# Shaping a nanobody against a bacterial dehydratase

The target, a 3-hydroxyacyl-ACP dehydratase from Mucilaginibacter: MLKNSLFAITTIARQEMVIEAVVTINADDEIFEGHFPGHPVLPGACMLQIIKEVLQEALGEQLILKKASSIKFLMQVDPTIINSLKININYKKIDASVEIIAAIMAGESACLKLKAIFVKLT

The starting nanobody, numbered sequentially along its chain rather than by an antibody scheme: QVQLVESGGGLVQVGGSLRLSCVVSGSNFLLADAGWYRQAPGKRREMVADIDFDDSITYAGSVKGRFTISRDNAKKTSYLQMNNVKPEDTGVYYCRLSDFVEYWGQGTQVTVSS

The site lies mostly on the target's beta strands, where hydrophobic I101, A102 and M105 are flanked by polar N88 and N90 and by lysines K72, K113 and K115. All three of the binder's CDR loops touch it.

Every structure and binding effect here is computed and would need confirming by experiment. Each round is compared with the best design so far, called the reference.

## Round 1: D52T/D54E

In the binder's CDR2, D52 has no steady contact, and D54 makes a backbone hydrogen bond to target K72. Does D52T/D54E reduce affinity?

Prediction: No, affinity seems to rise sharply, and this becomes the reference. E54 keeps that bond and adds packing on target K72, a hydrogen bond to S70 and a salt bridge to K115. Glutamate's extra reach is a likely reason, though T52, still without steady contact, could contribute.

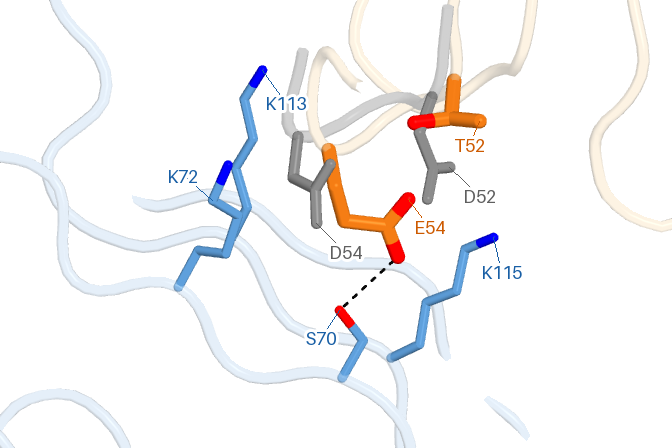
D52T/D54E beside target S70, K72, K113 and K115, with old side chains gray, new ones orange and target residues blue. In every panel, a dashed line is a polar contact in that particular model; the text goes by what most predictions agree on, which may be fewer bonds.

## Round 2: L31V/D99G

Binder L31, in CDR1, packs on target N88 to N90 and I101 to A103. Binder D99, in CDR3, hydrogen-bonds to N90. Should we expect L31V/D99G to boost binding?

Prediction: Yes, a boost is likely, so both changes carry forward. V31 lets go of target I89 and A103, and G99 only grazes the surface. However, binder F100 gains a backbone hydrogen bond to target N90, and F53 reaches target A102. Smaller side chains may let their neighbors settle closer.

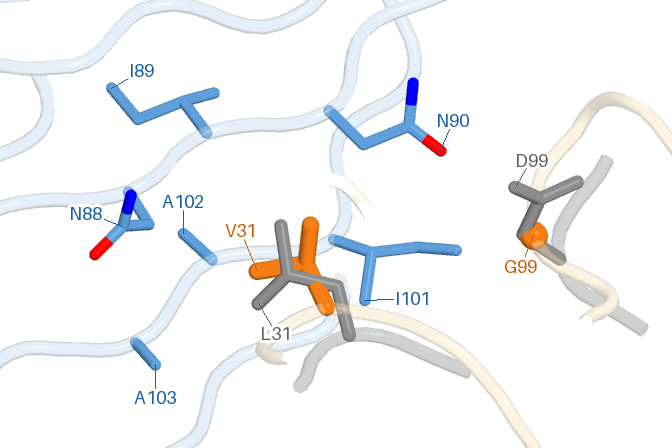
L31V/D99G with target N88 to N90 and I101 to A103.

## Round 3: N28W/F100G

Binder N28, in CDR1, brushes target V18, while F100 lies across target N90 to K92 and E99 to I101. Does binding survive N28W/F100G intact?

Prediction: No, it weakens greatly, and the model cannot place the binder reliably. Glycine removes a ring that covers two strands, a plausible cause, although the bulky tryptophan may also interfere.

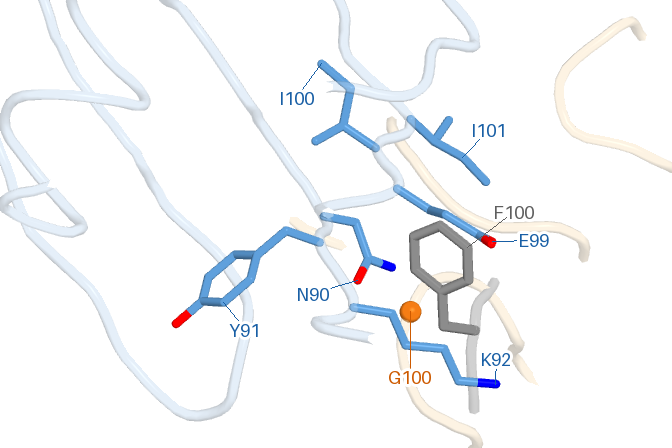
F100G with target N90 to K92 and E99 to I101.

## Round 4: L30F/F53W

Binder L30, in CDR1, touches target N88. F53, in CDR2, rests on target I101 to A103, K113 and K115. Does L30F/F53W help or hurt?

Prediction: It hurts. F30 adds target M105, but W53 trades A102 and A103 for L114, and binder E54 loses its salt bridge. The larger tryptophan may unsettle CDR2.

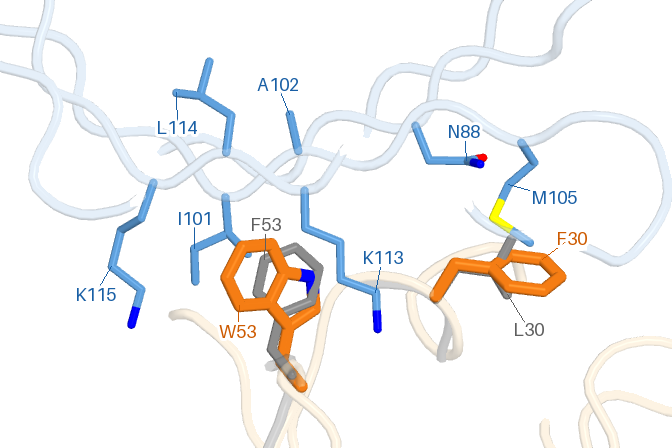
L30F/F53W with target N88, I101, A102, M105 and K113 to K115.

## Round 5: E54D/F100G

Binder E54 engages target K72 and K115, and F100 covers the strands around target Y91 and I101. Does E54D/F100G lower affinity?

Prediction: Yes, affinity seems to fall steeply. D54 contacts target S70 and K72 but misses K115, and G100 hardly meets the target. Binder D33 picks up a salt bridge to K115, apparently too little to compensate.

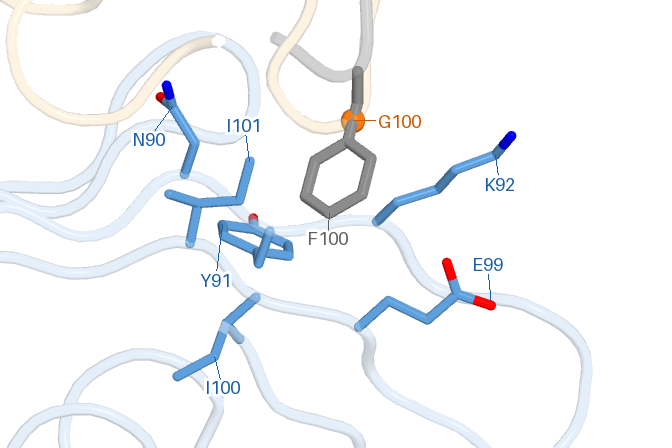
F100G against target N90 to K92 and E99 to I101.

## Round 6: S27A/D55I

Binder S27, in CDR1, hydrogen-bonds to target E20. D55, in CDR2, forms a salt bridge with target K113. Is S27A/D55I likely to strengthen binding?

Prediction: No, expect a large decline. A27 packs on target V18 and E20, and I55 only skims K113. Each change removes a polar partner from a charged residue, so either could be responsible.

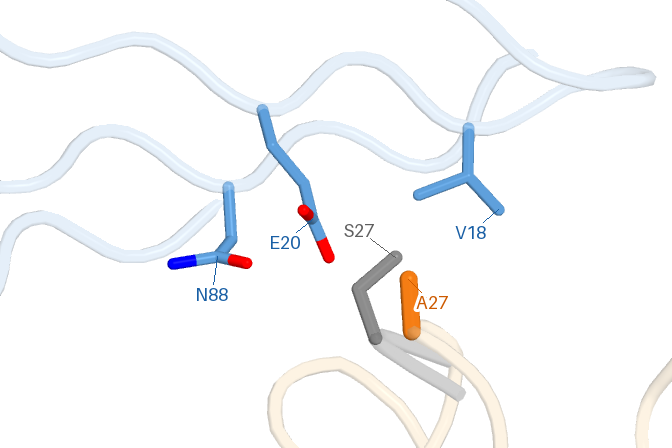
S27A with target V18, E20 and N88.

## Round 7: L30T/E54N

Binder L30 rests on target N88, and E54 pairs with target K115. Does binding hold up under L30T/E54N?

Prediction: No, it weakens substantially. T30 hydrogen-bonds to target N88 and touches M105, but neutral N54 keeps only its packing on K72. Binder F100 also loses its backbone bond. Those losses probably outweigh the new hydrogen bonds from CDR1.

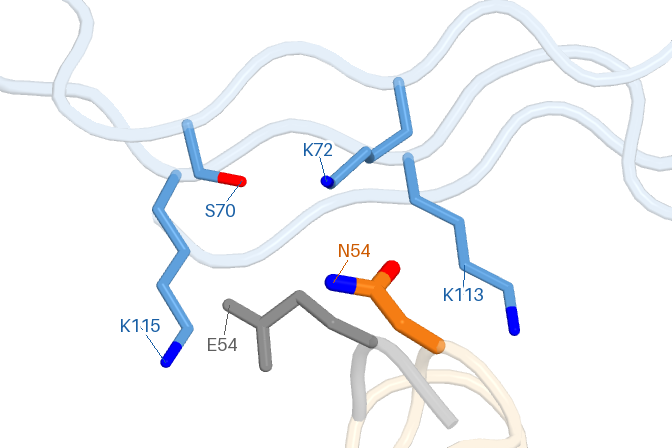
E54N with target S70, K72, K113 and K115.

## Round 8: E54D/F100L

Binder E54 spans target K72 and K115, while F100 adds a backbone bond with target N90 to its broad packing. Is E54D/F100L a help or a hindrance?

Prediction: A serious hindrance. D54 forms its salt bridge with target K72 instead of K115. L100 loses target I100 and the bond to N90. Keeping charge and hydrophobicity seems insufficient when length and shape differ.

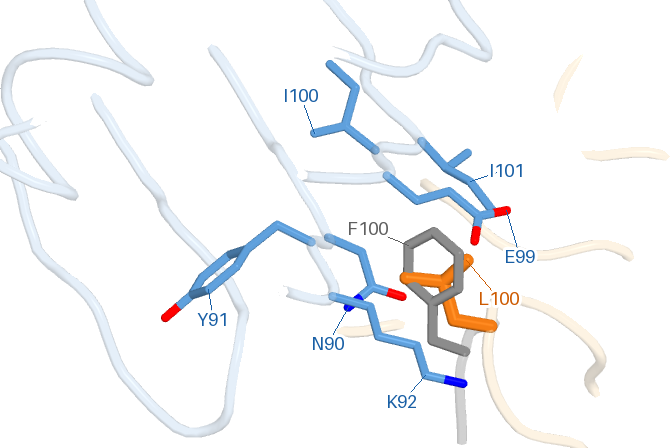
F100L with target N90 to K92 and E99 to I101.

## Round 9: L30F/S56D

Binder L30 packs on target N88, and S56, in CDR2, has no steady contact. Does L30F/S56D reduce affinity?

Prediction: No, affinity seems to increase, making this the reference. F30 extends to target M105, and binder framework residue N73 hydrogen-bonds to the backbone of target E108. D56 only grazes target K72, though its charge may suit the nearby lysines. Since L30F also appeared in round 4, F53W looks the likelier cause of that decline.

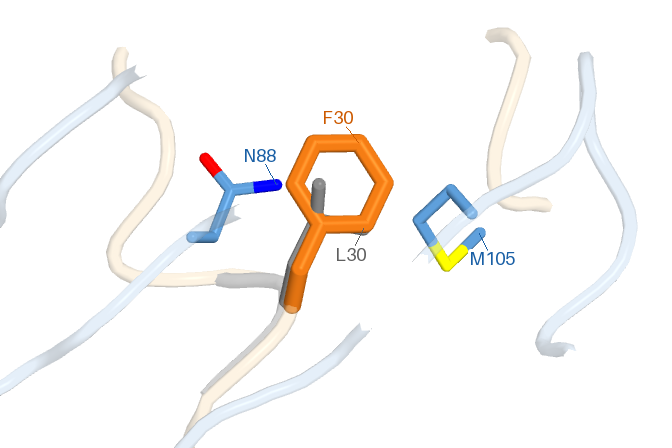
L30F with target N88 and M105.

## Round 10: F53Y/G99D

Binder F53 packs on target I101, A102, K113 and K115, while G99 sits lightly against N90 and I101. Should we expect stronger binding from F53Y/G99D?

Prediction: No, expect a steep drop. D99 regains its hydrogen bond to target N90, but Y53 loses A102, and binder N28, E54 and N73 each shed some packing. The added bulk at either position may shift the fit.

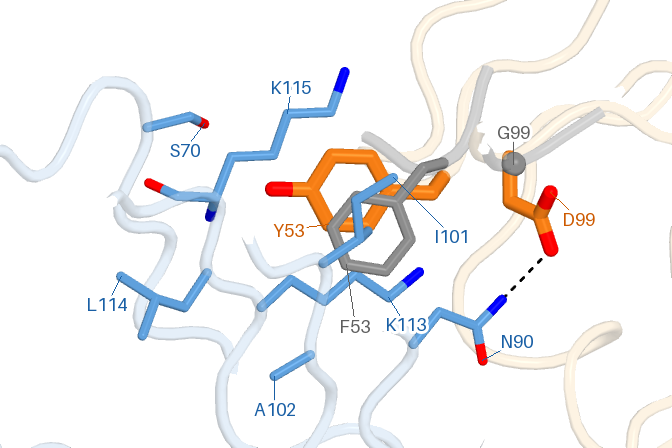
F53Y/G99D with target S70, N90, I101, A102 and K113 to K115.

## Round 11: S27A/E54R

Binder S27 now hydrogen-bonds to target E20 and N88, and E54 still pairs with K115. Does binding come through S27A/E54R intact?

Prediction: No, it weakens. A27 loses both hydrogen bonds. R54 bonds to target S70 and keeps the backbone bond to K72, but a positive side chain cannot form the salt bridge and probably suits these lysines poorly.

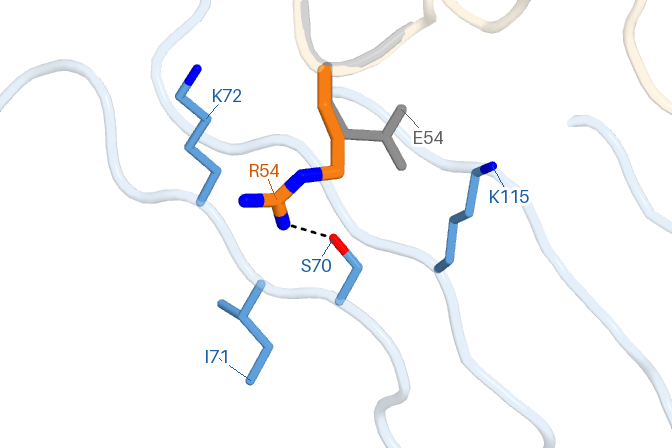
E54R with target S70, I71, K72 and K115.

## Round 12: V31F/F100D

Binder V31 nestles against target N88, N90, I101 and A102, and F100 covers the adjoining surface. Does V31F/F100D help or hurt?

Prediction: It hurts badly, leaving no dependable model of the complex. F31 may be too large for its spot, and D100 would swap a broad ring for a negative charge near target E99.

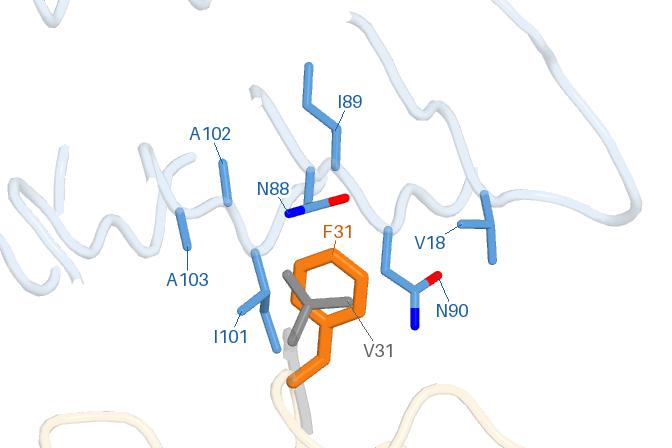
V31F with target V18, N88 to N90 and I101 to A103.

## Round 13: F30E/F53K

Binder F30 lies on target N88 and M105, and F53 sits among target I101, A102, K113 and K115. Does F30E/F53K cost affinity?

Prediction: Yes, apparently a great deal, and the binder's position becomes uncertain. Both rings give way to charges on partly hydrophobic surface, and K53 would also face two target lysines.

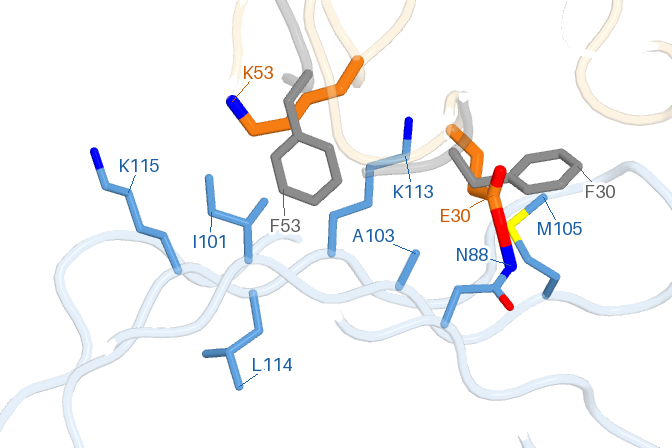
F30E/F53K with target N88, I101, A103, M105 and K113 to K115.

## Round 14: G99P/F100L

Binder G99 grazes target N90 and I101, next to F100 and its two-strand contact. Should G99P/F100L boost binding?

Prediction: No, expect a decline. P99 packs on target N90. L100 keeps the backbone bond this time but again misses target I100. Leucine's smaller surface or proline's rigidity could explain the result.

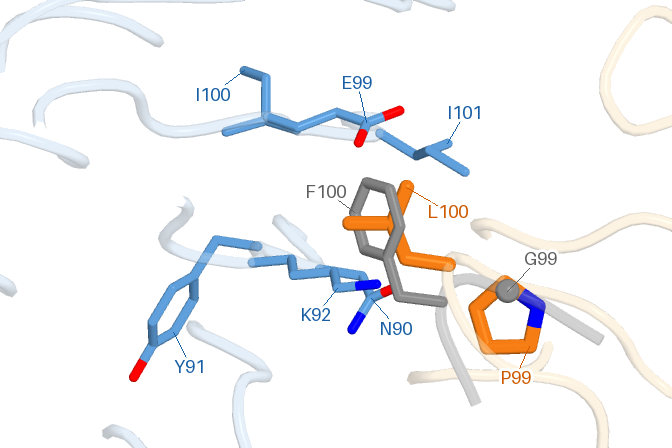
G99P/F100L with target N90 to K92 and E99 to I101.

## Round 15: E54D/D56N

Binder E54 contacts target K72 and K115, while D56 brushes K72. Does binding survive E54D/D56N unharmed?

Prediction: No, it weakens. D54 retains only packing on target K72, and N56 has no steady contact. Shortening one acid and neutralizing another probably reduces attraction to the lysines.

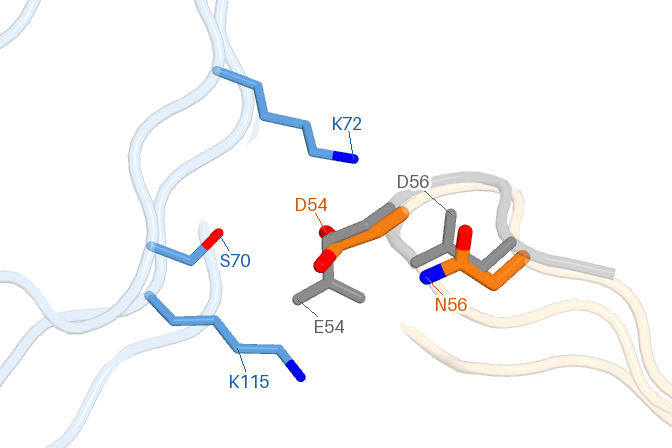
E54D/D56N with target S70, K72 and K115.

## Round 16: F53Y/Y103D

Binder F53 packs between target I101 and the lysines K113 and K115. Binder Y103, in CDR3, skims target E16. Does F53Y/Y103D help or hurt?

Prediction: It hurts considerably. Y53 gains hydrogen bonds to the backbone of target A102 and L114, but binder E54 loses its K72 bond and K115 packing, and D103 has no steady contact. The hydroxyl may be accommodated at its neighbor's expense, or the new acid may repel target E16.

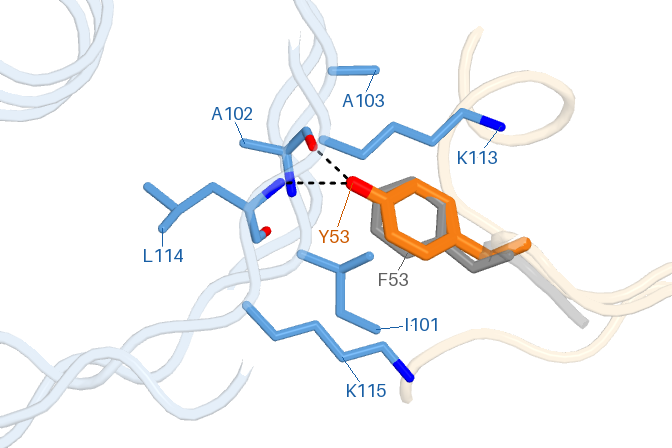
F53Y with target I101 to A103 and K113 to K115.

## What this target wants

The best design comes from round 9 and carries L30F/L31V/D52T/D54E/S56D/D99G. It has a confidently modelled interface and is predicted to bind far better than the start.

Its sequence: QVQLVESGGGLVQVGGSLRLSCVVSGSNFFVADAGWYRQAPGKRREMVADITFEDDITYAGSVKGRFTISRDNAKKTSYLQMNNVKPEDTGVYYCRLSGFVEYWGQGTQVTVSS

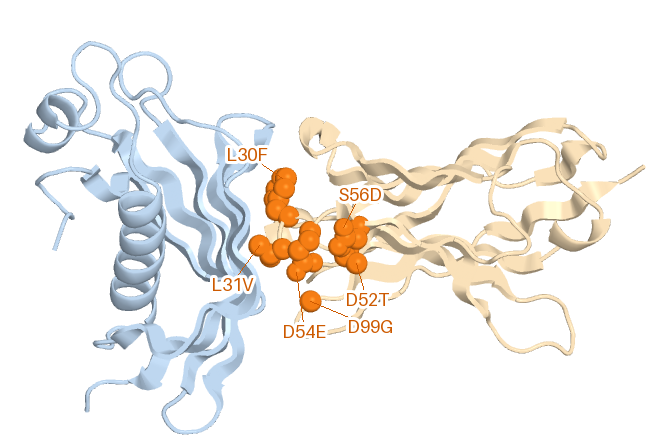
The final complex, with the target pale blue, the binder pale orange and changed side chains as orange spheres.

Changes always came in pairs, so each position's role is an inference. The predictions favor phenylalanine at binder positions 53 and 100, on either side of target I101. In CDR1 they favor another ring at 30, reaching target M105, a compact valine at 31, and a serine at 27 to bond with target E20 and N88. Glycine appears to suit binder position 99.

Facing the target's lysines, the predictions favor an acidic CDR2: E54 reaching K115, D55 pairing with K113, and perhaps D56 near K72.

They argue against shrinking binder F100, enlarging F53, putting charges in place of these rings, and shortening, neutralizing or reversing the acid at 54. Several weaker designs gain hydrogen bonds, so a new bond is worth weighing against the contacts lost around it.